Q: A phenylalanine sits amid a hydrophobic patch on the target, a putative DNA binding protein. How does this 68-residue minibinder meet it?

Target sequence: MLNLKEQLKKDQQFGFDFMANRESGKIKDWKDEIVTITNVDLMENVTDKMTGEVKDLIVFTIKEDDNHFYFGGNAITNMFRDFFEKYGKEAIQHLVQNEGLQVEVLGKISKTFKTEYITLEIK

Starting binder: EPVYSDSFLRALLGMVGDPEYGGFFLGSLVEILRENPDALRKVKENPNMRERYRRISKDYPELREIIP

Folding the sequences together gives this model.
């Protein structure tokens, strides 16, 4: 199991370039729009030092806004984790970087939490 | 003694700046800057990184302590 320090060393060579010149944005600002994902990576086992919460977070960019990168919530993170498990992480990353992945940004209401969450529908 | 690239430090600053998820990355940023003088120097001396740092440090006293 990679600890954070080992993951950071690995990522120094490859993993963070698409975030380096961008600021974080809010994917919900694109609700009801079709966008094209151009970079994607999964950050695993990220720990909030204040609360102790540990989670995986998907990060991605879209063609329509070169100035931002986006975190996904649980729905988007689970979707890409499933894609990575089924098809391979590098294969999915290569697809989005070379061809793009067209998605519609959808808002849905969580019955459990009674709040809106954002998911994606592949087009 | 790790070496942190400009790209990595810029990305980390951007992630800490996220209003929803920034807290997941704050501890890593603080640890790196306190323990790595070359990383601290890079953040202080690169105008883009310094401006990002200044903005996020408004919300985090520990960042203001490291670079006032």
């Amino acid at each position: 199991m990679l600890n954070l320090k080992e993951q950071l060393k690995k990522d120094q060579q490859f993993g963070f370039d698409f975030m380096a010149n961008r600021e974080s944005g809010k994917i919900k600002d694109w609700k009801d729009e079709i966008v094209t994902i151009t970079n994607v990576d999964l950050m695993e086992n990220v720990t909030d030092k204040m609360t102790g919460e540990v989670k995986d977070l998907i990060v991605f960019t879209i063609k329509e806004d070169d100035n931002h990168f986006y975190f996904g919530g649980n729905a988007i993170t689970n979707m890409f984790r499933d894609f990575f498990e089924k098809y391979g992480k590098e294969a999915i990353q290569h697809l989005v970087q070379n061809e793009g992945l067209q998605v519609e940004v959808l808002g849905k209401i969580s019955k459990t939490f009674k709040t809106e969450y954002i998911t994606l529908e592949i087009k | 003694e790790p070496v942190y690239s400009d790209s990595f430090l810029r990305a980390l600053l951007g992630m800490v700046g996220d209003p929803e998820y920034g807290g997941f990355f704050l501890g890593s940023l603080v640890e790196i800057l306190r323990e790595n003088p070359d990383a601290l120097r890079k953040v202080k001396e690169n105008p883009n990184m310094r401006e990002r740092y200044r903005r996020i440090s408004k919300d985090y006293p520990e960042l203001r302590e490291i670079i006032p």

A: That is the target's Phe71, and the binder's Met15, Asp18, Tyr21 and Phe25 gather around it. All structures here are computed, and the effect of each replacement is inferred from those predictions rather than measured.

Q: Does F24Y+S28R in the binder damage the interface?

A: No, it is predicted to benefit binding. In the binder's second helix, Phe24 lies against the target's Val46, Thr47, Asp48, Glu53 and Lys55. Tyr24 keeps those neighbours, reaches target Leu57 and hydrogen-bonds to Glu53. Binder Ser28 grazes target Leu4, while Arg28 has no lasting partner. The added hydroxyl is a plausible cause, though the replacements are not separated. This becomes the working design.

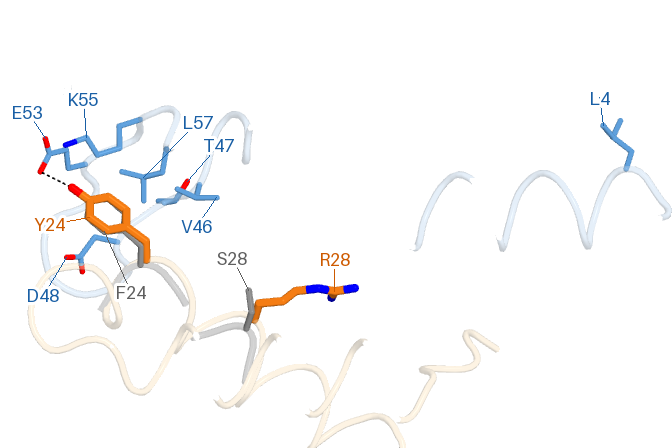
F24Y+S28R is shown near target Leu4, Val46, Glu53 and Leu57, with old side chains gray, new ones orange and target residues blue. Here and below, any dashes link polar atoms that lie close in one sampled model; the discussion ignores those that don't recur across predictions.

Q: How does binding shift, if at all, with R10K+Y24F?

A: It is not predicted to shift appreciably. In the binder's first helix, Lys10 still rests on target Ala20 but lacks arginine's hydrogen bonds to that residue's backbone and to Asn21. Phe24 gives up target Leu57 and the bond to Glu53. These interactions seem dispensable in this combination, and the working design stays.

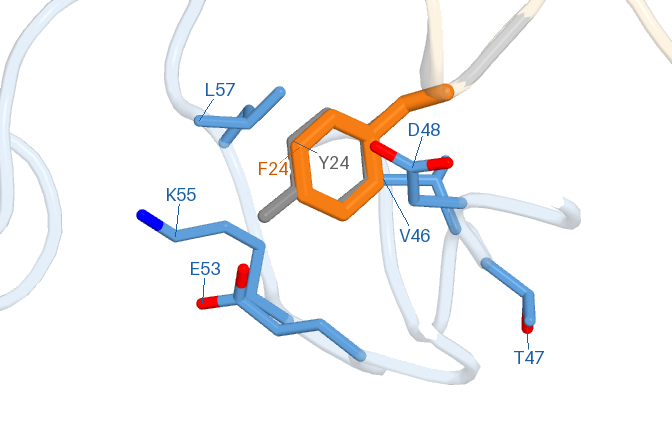
Y24F is shown among target Val46, Asp48, Glu53 and Leu57.

Q: If we make A11S+D18H, do we lose affinity?

A: Yes, predicted affinity falls sharply. Binder Ala11 sits against target Phe16 and Met19, while Asp18, in the following loop, touches target Phe71 and hydrogen-bonds to Ser24. The variant cannot be placed reliably, so its contacts cannot tell us which replacement is responsible.

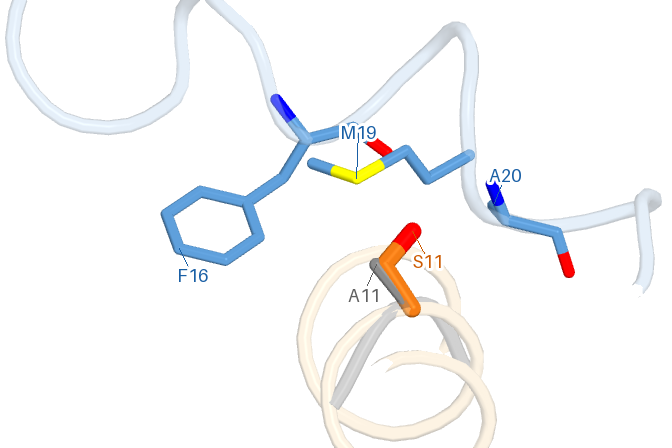
A11S is laid onto the earlier design's pose beside target Phe16, Met19 and Ala20.

Q: What happens if we go with A11S alone?

A: Modelled binding gets weaker. Ser11 keeps alanine's packing and adds hydrogen bonds to the backbone of target Phe16 and Ala20. Those bonds may not repay the cost of taking a hydroxyl out of water and into a snug, hydrophobic spot. Ala11 stays.

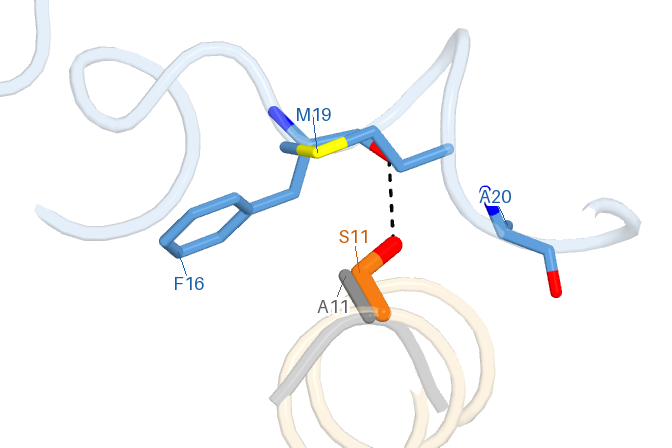
A11S is shown with target Phe16, Met19 and Ala20.

Q: I'm deciding whether to order D6E+Y24F. Does it bind better or worse than the working design?

A: Worse; predicted binding drops. Neither Asp6 nor Glu6 in the binder's first helix engages the target steadily, and Phe24 keeps its packing but loses the hydrogen bond to target Glu53. That loss is tolerated alongside R10K, so the contacts do not fully explain the drop.

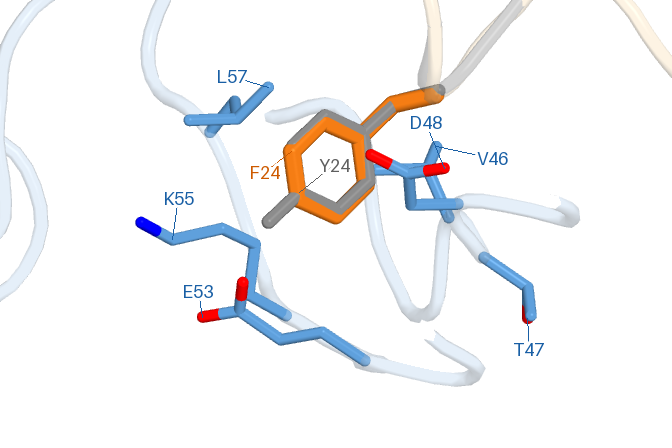
Y24F is shown beside target Thr47, Glu53, Lys55 and Leu57.

Q: Before I put G14I+Y24W on the order sheet, does it hurt binding?

A: Yes, binding is expected to suffer badly, and no dependable complex emerges. Gly14, in the binder's first helix, just brushes target Ser24 and Phe69. A branched isoleucine may crowd that gap, or tryptophan may be too large for the place Tyr24 occupies. Neither is kept.

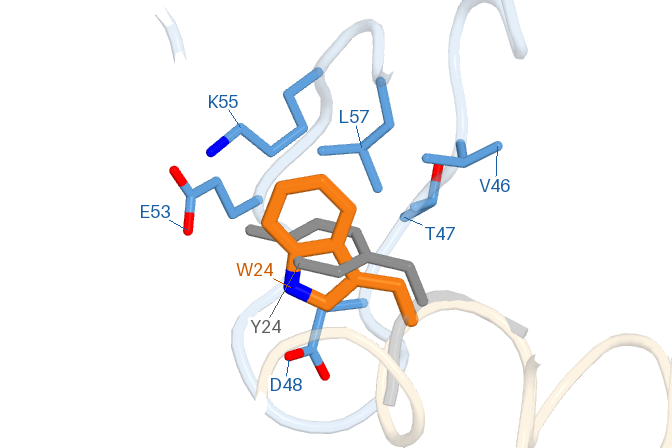
Y24W is overlaid on the earlier design's pose near target Val46, Glu53 and Lys55.

Q: Would R10K+F25I damage the interface?

A: Yes, predicted binding suffers greatly, leaving the binder's placement uncertain. Phe25, in its second helix, lies against target Val46, Leu57 and Phe71, and isoleucine may not cover that surface as a flat ring does. Since R10K also appears in a neutral pair, F25I is the likelier cause.

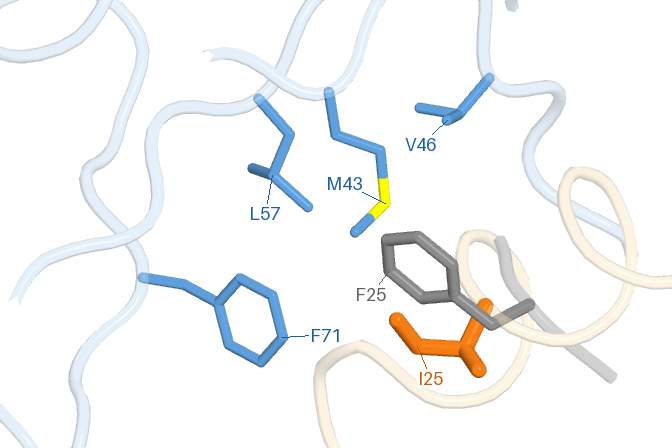
F25I is shown with target Met43, Val46, Leu57 and Phe71.

Q: Which way does binding shift, if at all, with G23P?

A: It shifts upward in the prediction. Glycine and proline alike only skim target Thr47, Asp48 and Lys49, so new contacts do not explain it. Proline restricts the backbone and may steady this early part of the binder's second helix, next to Tyr24. Pro23 joins the working design.

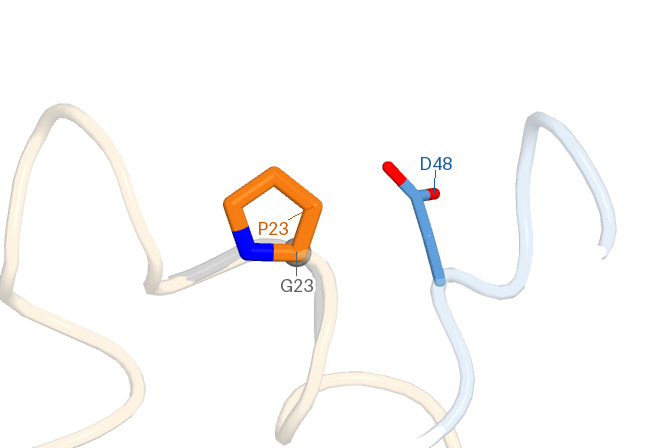
G23P is shown next to target Asp48.

Q: Do we lose affinity with P23F+R28Y?

A: Yes, computed affinity falls steeply. Phe23 gains packing against target Lys49 and Met50, and Tyr28 against target Leu4. However, binder Tyr24 loses target Leu57, and binder Phe25 loses target Met43. The new rings may pull the helix away from its main seat, so both are left out.

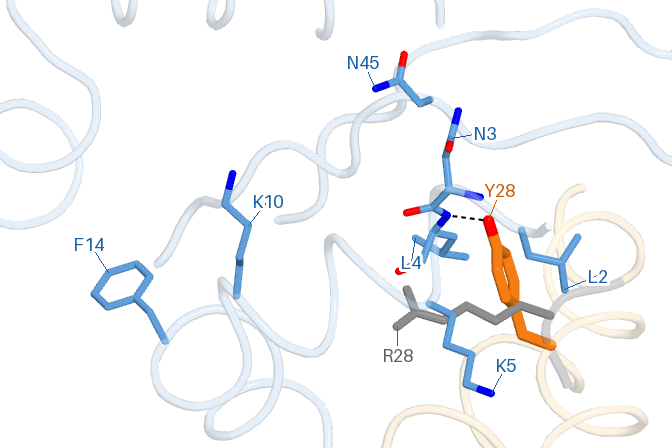
R28Y is shown with target residues including Leu4, Phe14 and Asn45.

Q: What happens to binding with E62D?

A: Nothing much; the prediction is roughly unchanged. Glu62, in the binder's fifth helix, has no steady partner here, whereas the shorter Asp62 forms a salt bridge with target Lys49. Such a pair may be worth little when water competes for both charges. Glu62 stays.

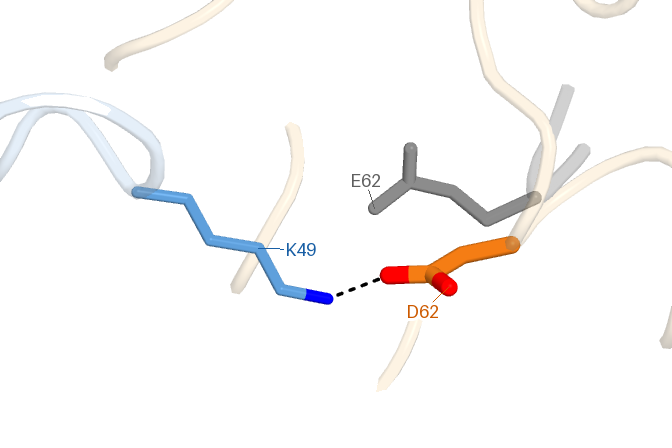
E62D is shown with target Lys49.

Q: Does E62K bind better or worse than the working design?

A: Worse; modelled binding drops. Lys62 finds no lasting contact either, and binder Arg10 loses its hydrogen bond to the backbone of target Ala20. Repulsion from target Lys49 could explain why either acid fares better than lysine.

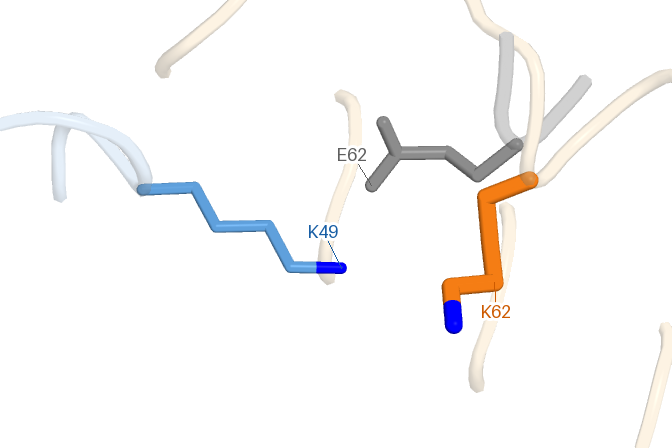
E62K is shown with target Lys49.

Q: Before I order A11L+R28N, does it hurt binding?

A: Yes, predicted binding suffers severely, with no trustworthy bound arrangement. Binder Arg28 has no steady contact to lose, while Ala11 nestles against target Phe16 and Met19. Leucine may overfill that space, which would fit the serine result, though Asn28 could contribute.

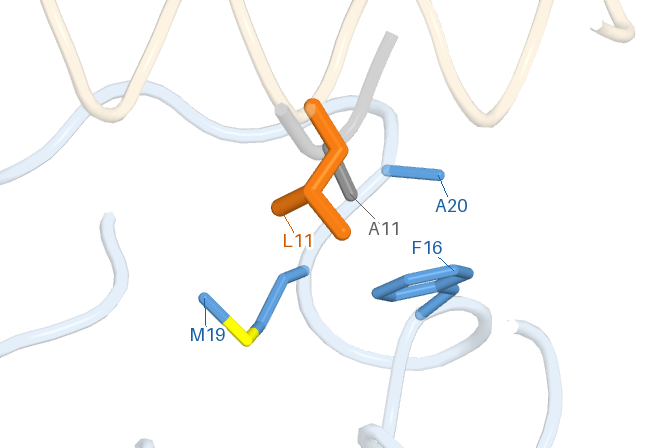
A11L is shown near target Phe16, Met19 and Ala20.

Q: Does S5N+P23A damage the interface?

A: Yes, the model expects much weaker binding. Neither Ser5 nor Asn5, in the binder's opening loop, holds on to the target, and Ala23 brushes target Thr47, Asp48 and Lys49 as proline does. The contacts offer no explanation, although losing proline's rigidity might matter.

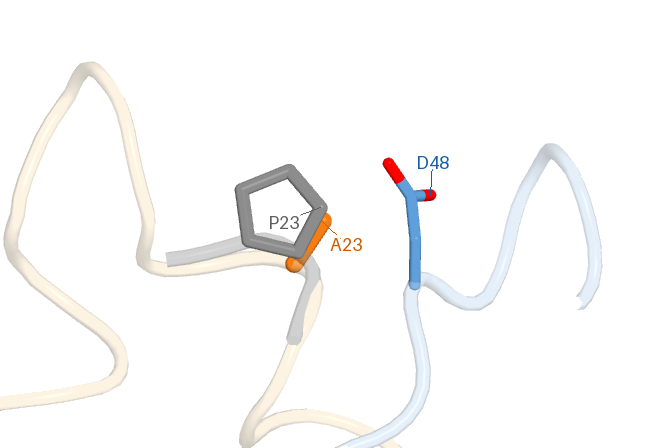
P23A is shown next to target Asp48.

Q: How does binding shift, if at all, with R10K+G14A?

A: Predicted binding shifts upward. Lys10 again stays against target Ala20 while giving up arginine's hydrogen bonds. Ala14 settles onto target Phe69, which glycine hardly reaches. A methyl group filling a small hydrophobic gap is a plausible reason, but no variant isolates it. Both enter the working design.

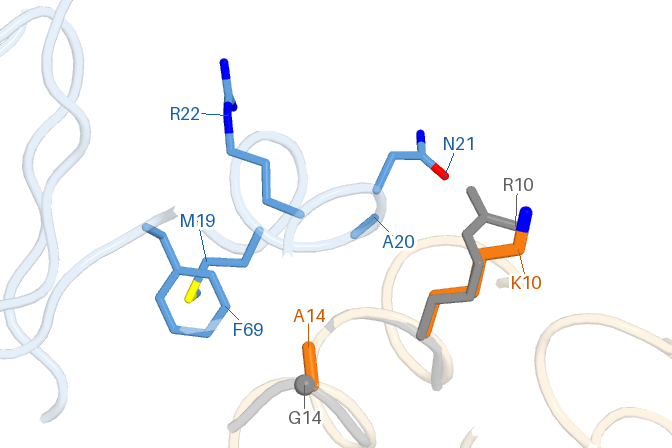
R10K+G14A is shown with target Met19, Ala20, Asn21, Arg22 and Phe69.

Q: If we make A14L+Y24P, do we lose affinity?

A: Yes, expected affinity falls a long way, and the complex is unresolved. Leucine may not fit where Ala14 meets target Phe69. Proline removes Tyr24's broad packing surface and the hydroxyl for bonding to target Glu53, and it may distort the helix. Neither is adopted.

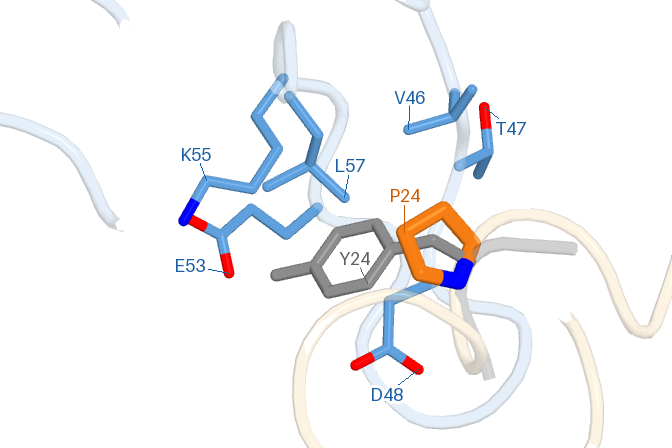
Y24P is laid onto the earlier design's pose among target Val46, Glu53 and Leu57.

Q: What happens if we go with Y24Q+R55M?

A: Predicted binding gets far weaker, with no reliable placement. Glutamine can hydrogen-bond but lacks the ring that Tyr24 lays against the target. Methionine cannot reproduce the salt bridge from Arg55, in the binder's fourth helix, to target Glu23. Either loss could matter.

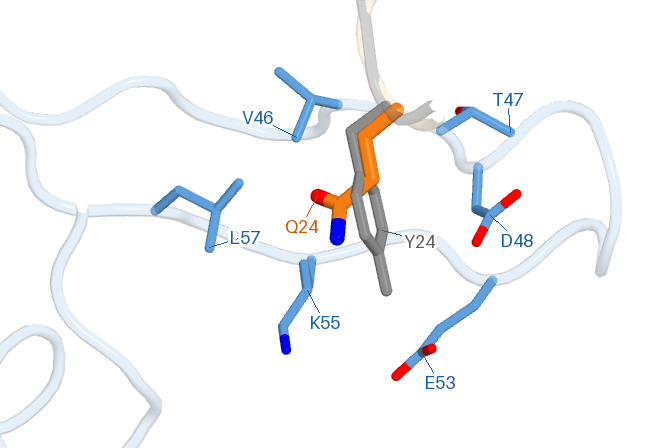
Y24Q is overlaid on the earlier design's pose beside target Asp48, Glu53 and Lys55.

Q: Would P19F+R55I bind better or worse than the working design?

A: Worse; computed binding drops. Binder Pro19, in a loop, lightly touches target Ser24, but Phe19 finds no steady partner, and Ile55 loses the bridge to target Glu23. The missing charge, a looser loop or both may be responsible.

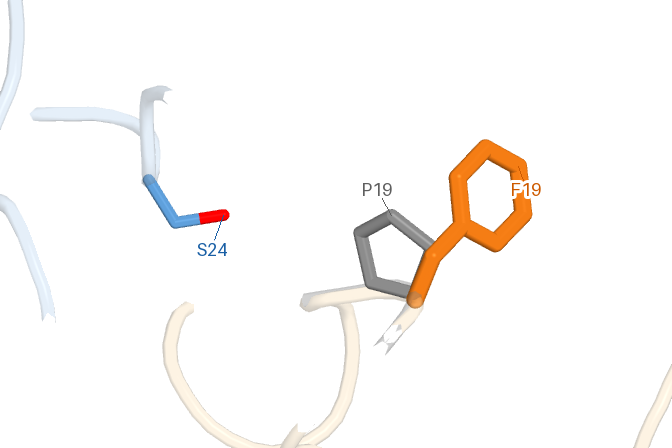
P19F is shown near target Ser24.

Q: Before D18A goes on the order sheet, does it hurt binding?

A: Yes, binding is predicted to suffer heavily. Binder Asp18 hydrogen-bonds to target Ser24 and presses against both Ser24 and Phe71, which alanine scarcely reaches. As this replacement stands alone, it suggests that the aspartate anchors the loop. Asp18 stays.

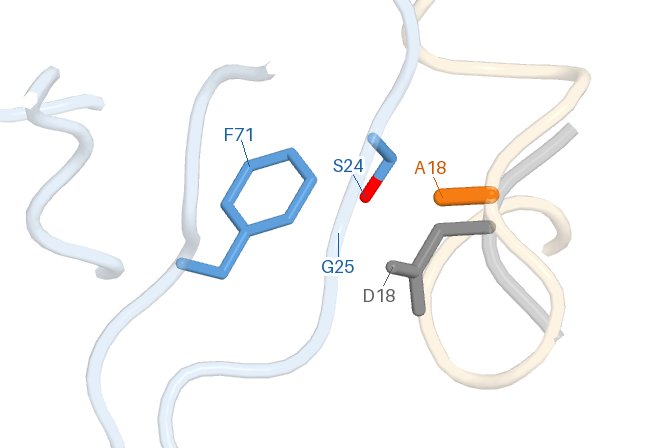
D18A is shown with target Ser24, Gly25 and Phe71.

Q: Which design comes out best overall?

A: The one carrying R10K+G14A+G23P+F24Y+S28R. It is predicted to bind far better than the start, with a confidently modelled interface.

Its sequence is: EPVYSDSFLKALLAMVGDPEYGPYFLGRLVEILRENPDALRKVKENPNMRERYRRISKDYPELREIIP

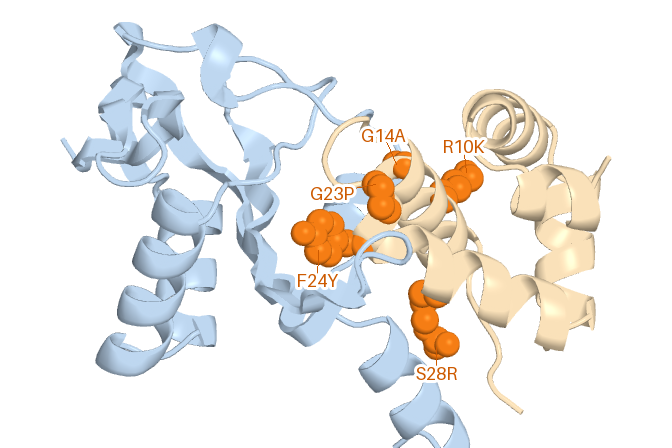
The whole final complex is shown with the target pale blue, the binder pale orange and side chains that differ from the start as orange spheres.

Q: So what does this target want from a binder?

A: The predictions favor close hydrophobic cover of the target's Phe16, Met19, Met43, Leu57, Phe69 and Phe71. Binder Phe8, Met15, Tyr21 and Phe25 supply much of it, though only Phe25 among them is varied. They also favor small alanines at binder positions 11 and 14, proline at 23 and an aromatic ring at 24, with tyrosine able to bond to target Glu53.

Among polar contacts, binder Asp18 with target Ser24 has the clearest support. In the final model, binder Arg55 also pairs with target Glu23, and binder Glu62 with target Lys49. The predictions argue against serine at binder position 11, alanine at 18 and lysine at 62. Less certainly, because those replacements come in pairs, they discourage bulk at 11, 14 or 23, removing the ring at 24 or 25, and losing the charge at 55.